A binder for this site on a cupin type-2 domain-containing protein from a Rhodospirillaceae bacterium has to hold a surface made largely of loops, where acidic side chains lie among prolines, aromatic rings and exposed backbone. The problem is to cover the nonpolar parts without leaving the polar groups short of partners.

Target sequence: MTHALAHTYDVSEREMIVETRDVRVHTLLLTAGQTIPWHKHSNVDDTFLCMTGKMTIRTDSEDAEISLKPGERYTAPAGVGHFVEPATDEGTKFLLIQAVGQHDYIPLDDPA

Starting antibody Fv: VH: QVQLVQSGAEVKKPGSSVKVSCKASGYNFTRHKIHWVRQAPGQGLEWMGWIYPSAGTTQYNEKFKGRVTITADKSTSTAYMELSSLRSEDTAVYYCARGYNSLRYWGQGTTVTVSS VL: DIQMTQSPSSLSASVGDRVTITCKASQNIGLFFAWYQQKPGKAPKSLISSATTLQSGVPSRFSGSGSGTDFTLTISSLQPEDFATYFCQQFFGRVYTFGQGTKVEIK

Backbone model:
């Protein structure tokens, strides 16, 4: 199953673990140069749990840049724009929990 | 201020190549995509492709059938677009632009004229 | 490729008029859609991103609406500086495409 609303980026692996009407749990692998582009969700929080490598998350609520090592997590609240990429050329694999609410995907421009 | 400054106008013969530069300033060059868009005289806009300078990854419009090559030099914060095997219909203004979703910042444009 | 079809291709209007320009996508593109203004000899200027989000510095008389396949740009009270060509754009597909443009001229 593809996410038809997010064709502007590629991931090397994606595995859906749980999918209900209001909860999605999946793992993603981003290798060098792959990103989750700037976006937000109206109703769900995005919780990232780093599994391998190191990941960088940027948000638009403040000039926040979050780095996660394996075992660390971060939650981007509903309405907050965010961007995700590997912190190094090694890439990163992480768990993404999108809950609780009706799913959407709102693309956002790059910040200044 | 975010700024994109392009190289000057070029006149080329059919069958040759052109390489247009786009010097970026006012932001972290490696963290944003650079797109190339062209506009033939009296015509609309045609997207050519993008580069993500951090990893050098690219995406191209298949209409150019491998004639376009987009590169970036991180040390000079400069993106390049090279169009080969030029034809008269490649006469256009070529723009670089920064953005993911909408193209928020644009260069001034580079006129390329292909004539015998 | 996703085709973007604008209507009308041109229109004539007077200062103070309400102007509506439409754009139709050949498939559902959600909110992956933008509007641009271009004046002769100039690069395009981004007006609206994500179908409805007004860009910084763009006057509030401009608004965008729609989602999916049908999108609208509205200028509530046309001003002299608004005479320009307007382009829509999708960024849903791997190949970005633009509409053919709508030229807004003085009546």
């Amino acid at each position: 199953m593809t996410h038809a609303l997010a064709h502007t980026y590629d991931v090397s692996e994606r595995e859906m673990i749980v999918e209900t009407r209001d909860v999605r749990v999946h793992t993603l692998l981003l290798t060098a140069g792959q990103t989750i582009p700037w976006h937000k969700h109206s109703n769900v929080d995005d919780t990232f749990l780093c599994m391998t490598g190191k990941m960088t998350i940027r948000t638009d609520s403040e000039d926040a840049e979050i780095s996660l090592k394996p075992g660390e997590r971060y939650t981007a609240p509903a309405g907050v724009g965010h961007f995700v990429e590997p912190a190094t050329d090694e890439g990163t694999k992480f768990l993404l929990i999108q809950a609780v609410g009706q799913h959407d995907y709102i693309p956002l421009d790059d910040p200044a | 201020q975010v700024q994109l400054v392009q190289s000057g106008a070029e006149v080329k013969k059919p069958g040759s190549s052109v390489k247009v530069s786009c010097k970026a300033s006012g932001y972290n060059f490696t963290r944003h995509k650079i797109h190339w868009v062209r506009q033939a005289p009296g015509q609309g806009l045609e997207w050519m492709g993008w580069i993500y300078p951090s990893a050098g990854t690219t995406q191209y419009n298949e209409k150019f059938k491998g004639r376009v090559t987009i590169t970036a030099d991180k040390s000079t914060s400069t993106a390049y677009m090279e169009l080969s095997s030029l034809r008269s219909e490649d006469t256009a203004v070529y723009y670089c632009a920064r953005g993911y979703n909408s193209l928020r910042y644009w260069g001034q444009g580079t006129t390329v004229t292909v004539s015998s | 490729d996703i085709q973007m079809t604008q209507s009308p291709s041109s229109l004539s209007a007077s200062v103070g008029d309400r102007v509506t320009i439409t754009c139709k996508a050949s498939q559902n593109i959600g909110l992956f859609f933008a509007w641009y203004q271009q004046k002769p000899g100039k690069a395009p200027k981004s007006l609206i991103s994500s179908a409805t989000t007004l860009q910084s510095g763009v006057p509030s008389r401009f608004s965008g609406s729609g989602s999916g396949t049908d999108f609208t740009l509205t200028i509530s009270s046309l001003q002299p500086e608004d005479f320009a060509t307007y382009f829509c754009q999708q960024f849903f597909g791997r190949v970005y495409t633009f509409g053919q443009g709508t030229k807004v001229e003085i009546k």

All structures and binding effects described here were predicted, and none was measured. The prefixes H: and L: mark the antibody's heavy and light chains, and unprefixed residues belong to the target. Numbering is sequential along each chain.

At the start, CDR-H3 and the light chain gathered around the target's C-terminal stretch, including Pro107, Asp109 and Asp110. CDR-L3 reached the N-terminal segment, while CDR-H1 and CDR-H2 met the strand residues Arg58, Glu65 and Glu85. Each round was compared with the working design, the best one up to that point.

Round 1 introduced L:F32H in CDR-L1, and the modelled interface improved. Phenylalanine had rested against Leu5, Thr8, Tyr105 and Pro107, and histidine kept all but Leu5. Elsewhere, H:Tyr100 gained a backbone hydrogen bond to Asp110 and L:Phe92 settled against Thr8. A smaller, more polar ring may suit this partly polar patch, although histidine made no new bond itself. The substitution entered the working design.

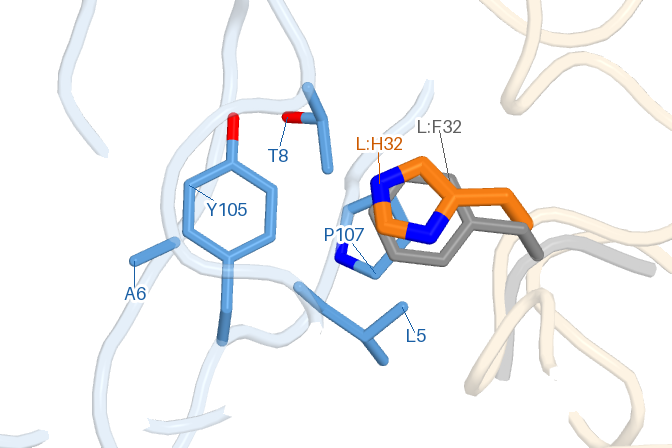
L:F32H beside Leu5, Thr8, Tyr105 and Pro107, with the old side chain in gray, the new one in orange and target residues in blue. In every panel, a dashed line is a polar contact in that particular model; the text follows the consensus of the predictions, so the two can differ.

With H:Y100F + L:G30E in round 2, the modelled interface improved, and both were carried forward. In CDR-H3, H:Tyr100 by now lay against Thr35, Phe83 and Asp110. Phenylalanine preserved these contacts and the backbone bond to Asp110, so the hydroxyl appeared dispensable. In CDR-L1, glycine had grazed Leu5, whereas glutamate grazed His7 and Tyr105. The contacts did not explain the gain or assign it to either substitution.

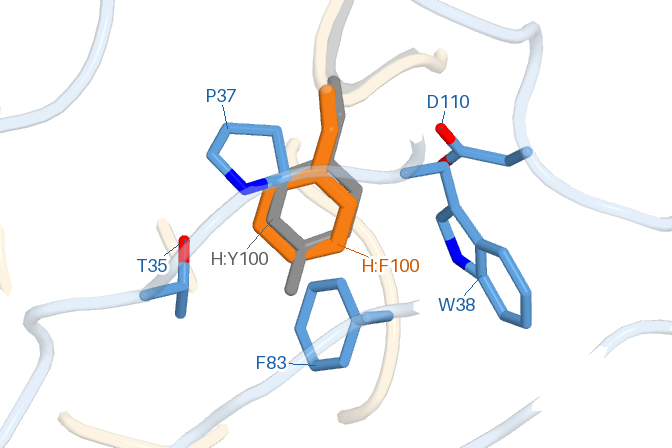
H:Y100F with Thr35, Pro37, Trp38, Phe83 and Asp110.

Round 3 tried H:G99S + L:F92K, and the modelled interface deteriorated sharply. In CDR-L3, L:Phe92 had packed against Thr8 and shared a backbone hydrogen bond with it, while lysine lay against His7 instead. Serine in CDR-H3 only brushed Asp110, as glycine had, but neighbouring H:Phe100 lost Thr35. Replacing a ring with a charge may have been costly, or the heavy loop may have needed glycine's flexibility. Neither was kept.

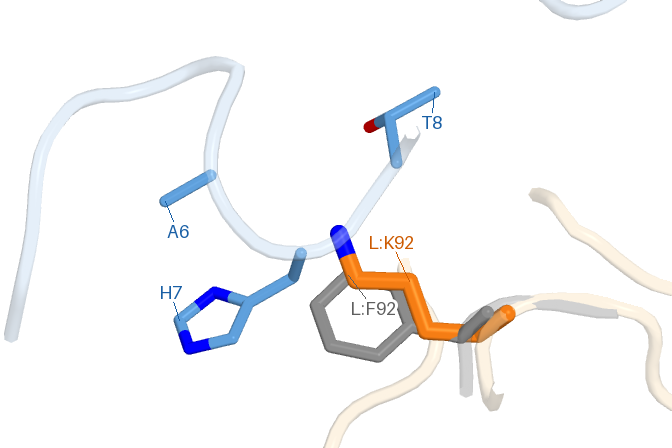
L:F92K near Ala6, His7 and Thr8.

The reversal L:H32F in round 4 left the modelled interface essentially unchanged. Both rings contacted Thr8, Tyr105 and Pro107. Histidine stayed, but its earlier advantage evidently did not hold in this background, which argued against any special need for its polarity.

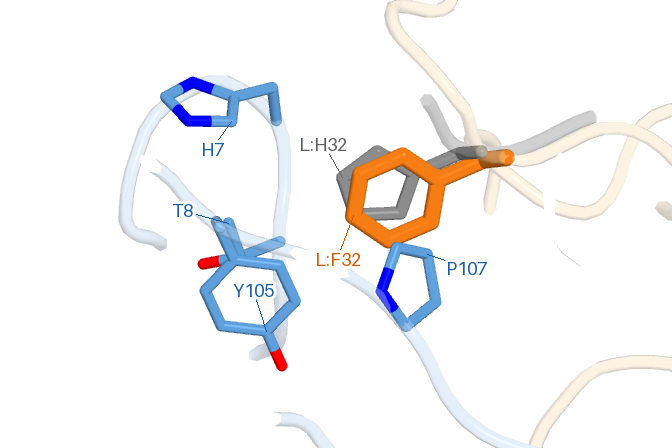
L:H32F among His7, Thr8, Tyr105 and Pro107.

In round 5, H:R31Y + L:F92Y made no appreciable difference to the modelled interface. H:Arg31 in CDR-H1 had formed a salt bridge with Glu65 while lying against the like-charged Arg58. Tyrosine kept the Arg58 contact and hydrogen-bonded to Glu65, plausibly giving up an attraction and a repulsion together. L:Tyr92 exchanged the Thr8 contacts for His7, as lysine had, so that shift alone seemed unlikely to explain round 3. The pair was not adopted.

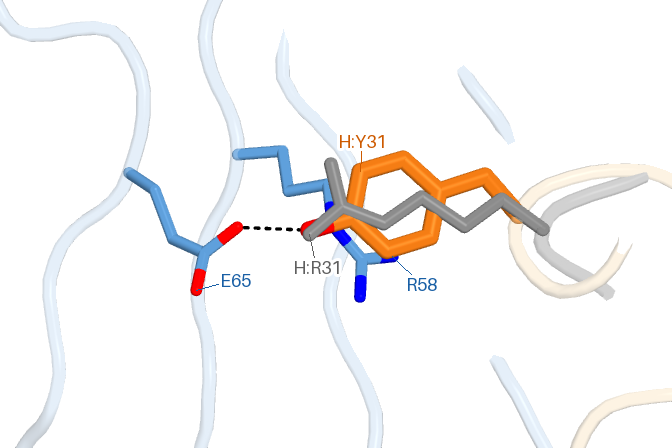
H:R31Y with Arg58 and Glu65.

Round 6 combined H:K33R + H:S54K, and the modelled interface improved. Neither original residue had a steady target contact. Arginine in CDR-H1 just reached Thr35, while lysine in CDR-H2 lay along Glu85, formed a salt bridge with it and hydrogen-bonded to the Pro86 backbone. A long, positive side chain suits such a pairing of carboxylate and carbonyl, though its contribution was not isolated. Both joined the working design.

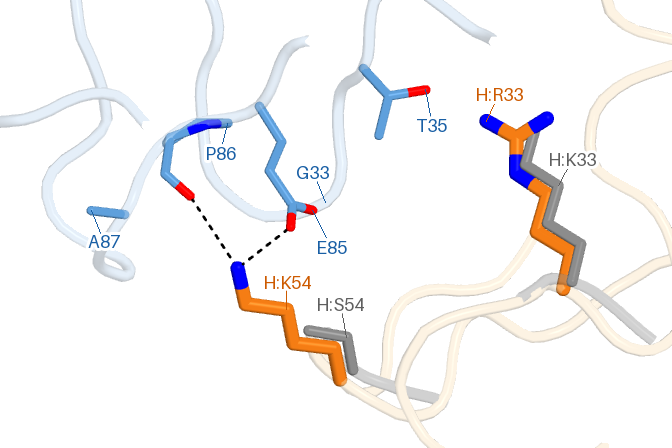
H:K33R + H:S54K near Gly33, Thr35, Glu85, Pro86 and Ala87.

When round 7 made L:H32Y, the modelled interface deteriorated. Tyrosine touched the same Thr8, Tyr105 and Pro107 as histidine, while H:Tyr52 on the other chain lost Gly33. Since phenylalanine had been tolerated, the added hydroxyl may have been hard to accommodate, although the local contacts did not show why. Histidine was retained.

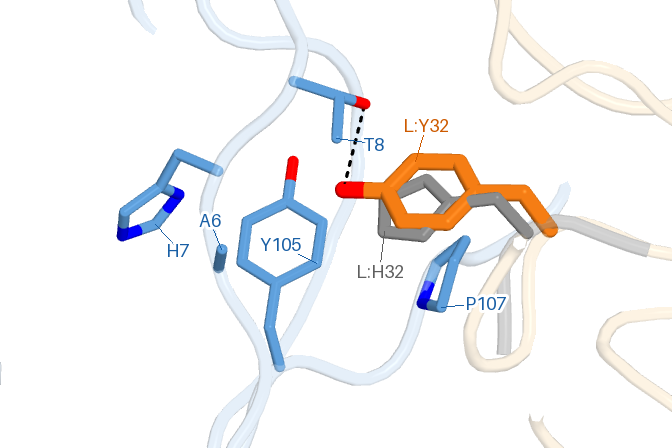
L:H32Y beside His7, Thr8, Tyr105 and Pro107.

The modelled interface held about level with H:R98P + L:R94T in round 8. Proline at the base of CDR-H3 gave up arginine's hydrogen bond to the Pro111 backbone, and threonine in CDR-L3 reduced the Asp10 salt bridge to simple contact. H:Val2 also lost Ala112, and H:Lys54 its bond to Pro86. However, H:Arg104 now lay against Asp109 and bonded to the Asp110 backbone, perhaps compensating. The working design stayed as it was.

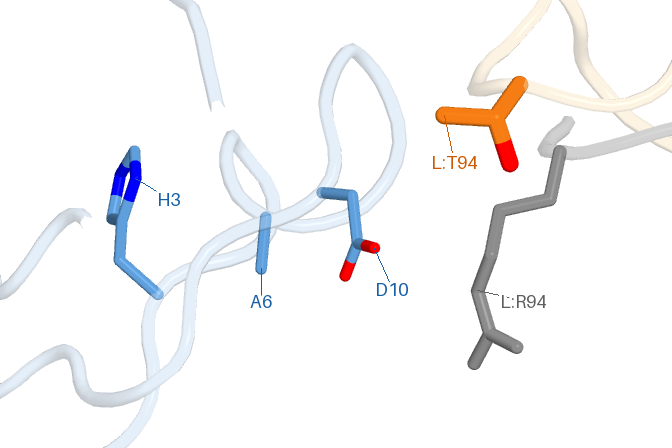
L:R94T near His3, Ala6 and Asp10.

Round 9 placed H:G99R + H:S102V in CDR-H3, and the modelled interface deteriorated severely. Glycine had sat at the edge of Asp110, and serine had hydrogen-bonded to Asp109. The variant could not be positioned reliably, so its contacts were unknown. Arginine may have crowded the loop, and valine has no hydroxyl to offer a carboxylate. Both were discarded.

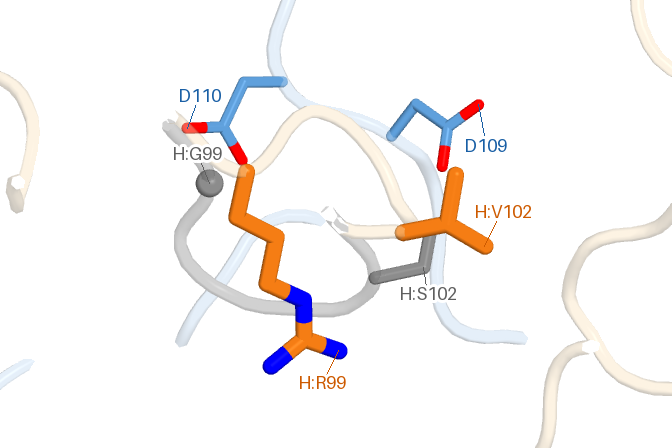
H:G99R + H:S102V laid onto the earlier design's pose, beside Asp109 and Asp110.

H:R104K + L:S50L followed in round 10, with a large deterioration of the modelled interface. L:Ser50 in CDR-L2 had both touched Pro107 and hydrogen-bonded to its backbone. Leucine covered Pro107 and Leu108 but lacked that bond, and L:Gln55 lost its own bond to Asp109. Lysine in CDR-H3 made fuller contact with Asp109 than arginine had. The extra packing apparently could not replace the polar contacts, and the pair was dropped.

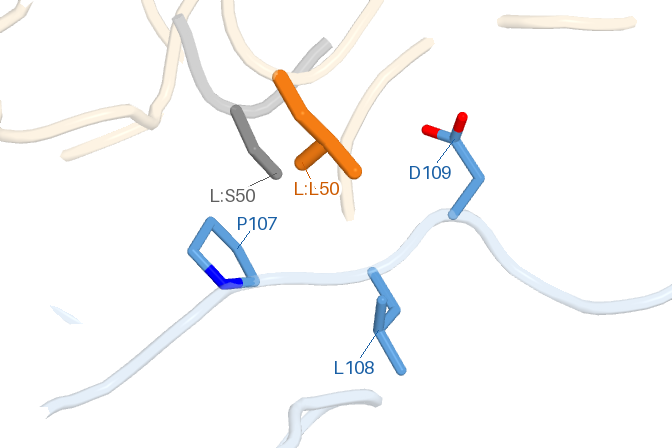
L:S50L against Pro107, Leu108 and Asp109.

Round 11 tested H:R33M alone, and the modelled interface deteriorated. Arginine's light touch on Thr35 disappeared, methionine found no steady partner, and L:Phe92 lost Thr8. So little direct contact hardly explained the result, but a positive charge may help near this acidic surface. Arginine remained.

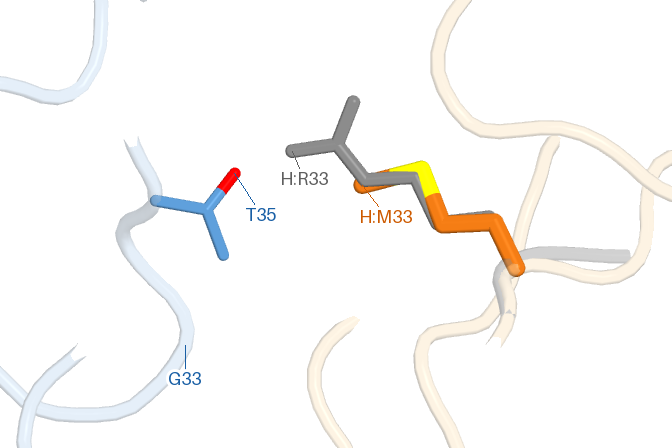
H:R33M near Gly33 and Thr35.

Under L:E30T + L:R94Y in round 12, the modelled interface deteriorated markedly. Threonine in CDR-L1 lay against Leu5, where glutamate had skimmed Tyr105. Tyrosine in CDR-L3 replaced the Asp10 salt bridge with packing against Asp10 and Pro37 and hydrogen bonds to Thr35. CDR-H2 meanwhile lost its Gly33 contact through H:Tyr52 and its Pro86 bond. Round 8 had tolerated losing the salt bridge, so a shifted fit or the removal of L:Glu30 seemed likelier causes. Neither substitution was kept.

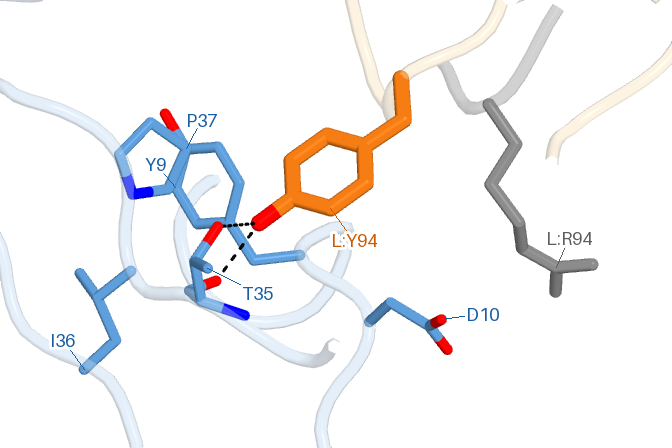
L:R94Y with Asp10, Thr35 and Pro37, the old binder laid onto the new pose.

For H:R31N + L:S50V in round 13, the modelled interface deteriorated. Asparagine hydrogen-bonded to Arg58 but gave up Glu65, which both arginine and tyrosine had engaged. Valine, like leucine, touched Pro107 without serine's backbone bond. H:Lys54 also lost Pro86 and came near the like-charged Arg58. Any of these changes could have contributed, and the pair was set aside.

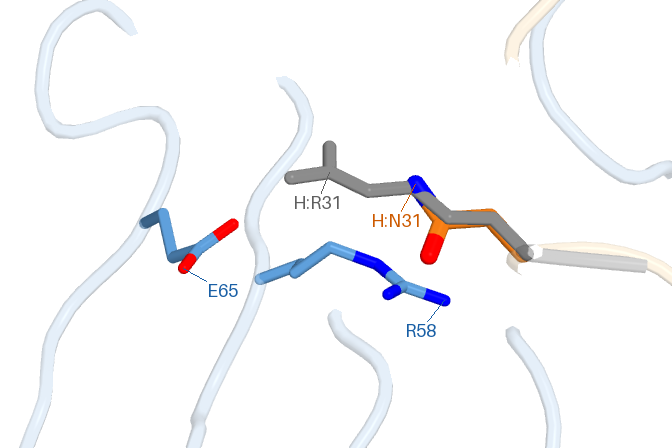
H:R31N with Arg58 and Glu65.

Round 14 paired H:T57M + L:H32Y, and the modelled interface deteriorated steeply. Methionine in CDR-H2 rested on Gly33 just as threonine had, tyrosine kept histidine's three partners, and H:Val2 lost Ala112. The decline exceeded that with tyrosine alone, suggesting an added cost from the longer methionine, though the contacts did not reveal one. Both were rejected.

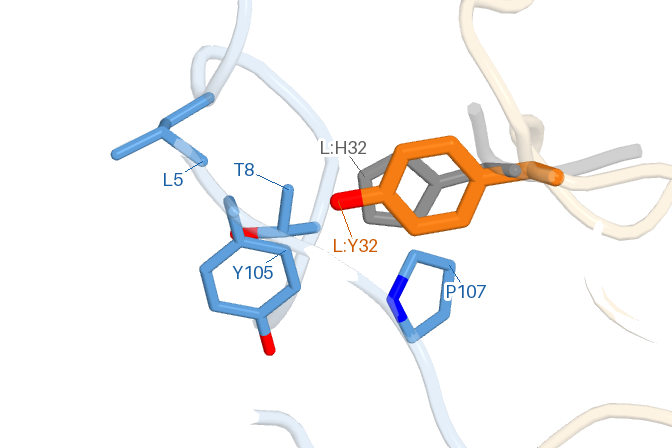
L:H32Y among Leu5, Thr8, Tyr105 and Pro107.

H:R33Y + L:L31I, in round 15, brought a large deterioration of the modelled interface. Tyrosine turned the faint Thr35 contact into a hydrogen bond, while isoleucine in CDR-L1 lay against Pro107 instead of leucine's Ile106. H:Phe100 moved from Thr35 to Pro37, and H:Tyr52 lost Gly33. Despite new backbone bonds to Arg58 and Asp109, the lost charge or the altered branching may have unsettled the fit. The pair was not retained.

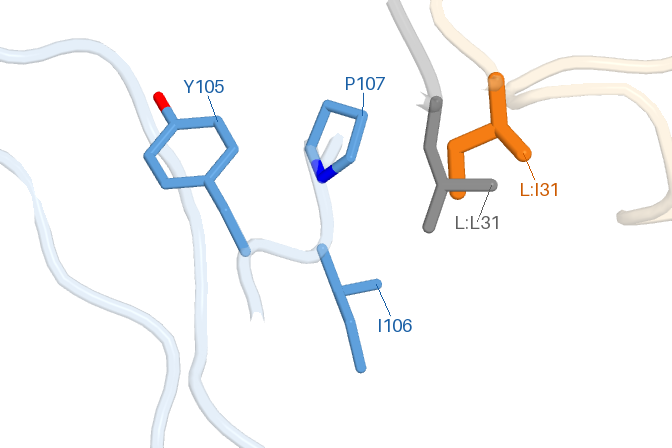
L:L31I beside Tyr105, Ile106 and Pro107.

The best design overall was the one from round 6, carrying H:K33R + H:S54K + H:Y100F + L:G30E + L:F32H. Its modelled interface was greatly improved over the start and was predicted with confidence.

Final Fv: VH: QVQLVQSGAEVKKPGSSVKVSCKASGYNFTRHRIHWVRQAPGQGLEWMGWIYPKAGTTQYNEKFKGRVTITADKSTSTAYMELSSLRSEDTAVYYCARGFNSLRYWGQGTTVTVSS VL: DIQMTQSPSSLSASVGDRVTITCKASQNIELHFAWYQQKPGKAPKSLISSATTLQSGVPSRFSGSGSGTDFTLTISSLQPEDFATYFCQQFFGRVYTFGQGTKVEIK

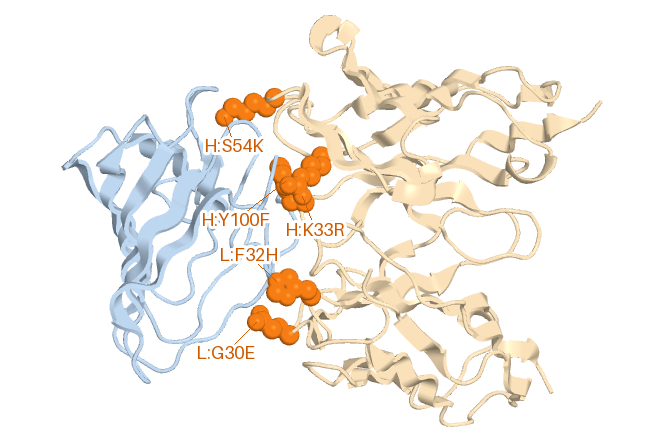
The final complex, with the target in pale blue, the binder in pale orange and side chains that differ from the start as orange spheres.

The predictions favored a binder that combined packing with hydrogen bonds along the target's C-terminal stretch. L:Leu31 covered Ile106, and L:Phe91 and L:His32 covered Pro107, with histidine or phenylalanine suiting the latter position. Polar side chains at L:Ser50, H:Asn101, H:Ser102, L:Gln55 and H:His32 answered the backbone and the carboxylates of Asp109 and Asp110. Nearby, aromatic rings at H:Phe100 and L:Phe92 covered Phe83 and the His7 and Thr8 patch. On the strand side, the predictions favored H:Lys54 beside H:Tyr52 at Glu85, arginine at H:33, and a hydrogen-bond donor at H:31 long enough to reach Glu65.

The clearest things to avoid were tyrosine at L:32 and methionine at H:33, each unfavorable on its own. Nonpolar replacements for L:Ser50 and any side chain in place of H:Gly99 also fared poorly, though only in paired substitutions. Extra contacts did not by themselves improve predicted binding, and the favored design kept the light chain's hydrogen bonds and the fit of CDR-H2 intact together.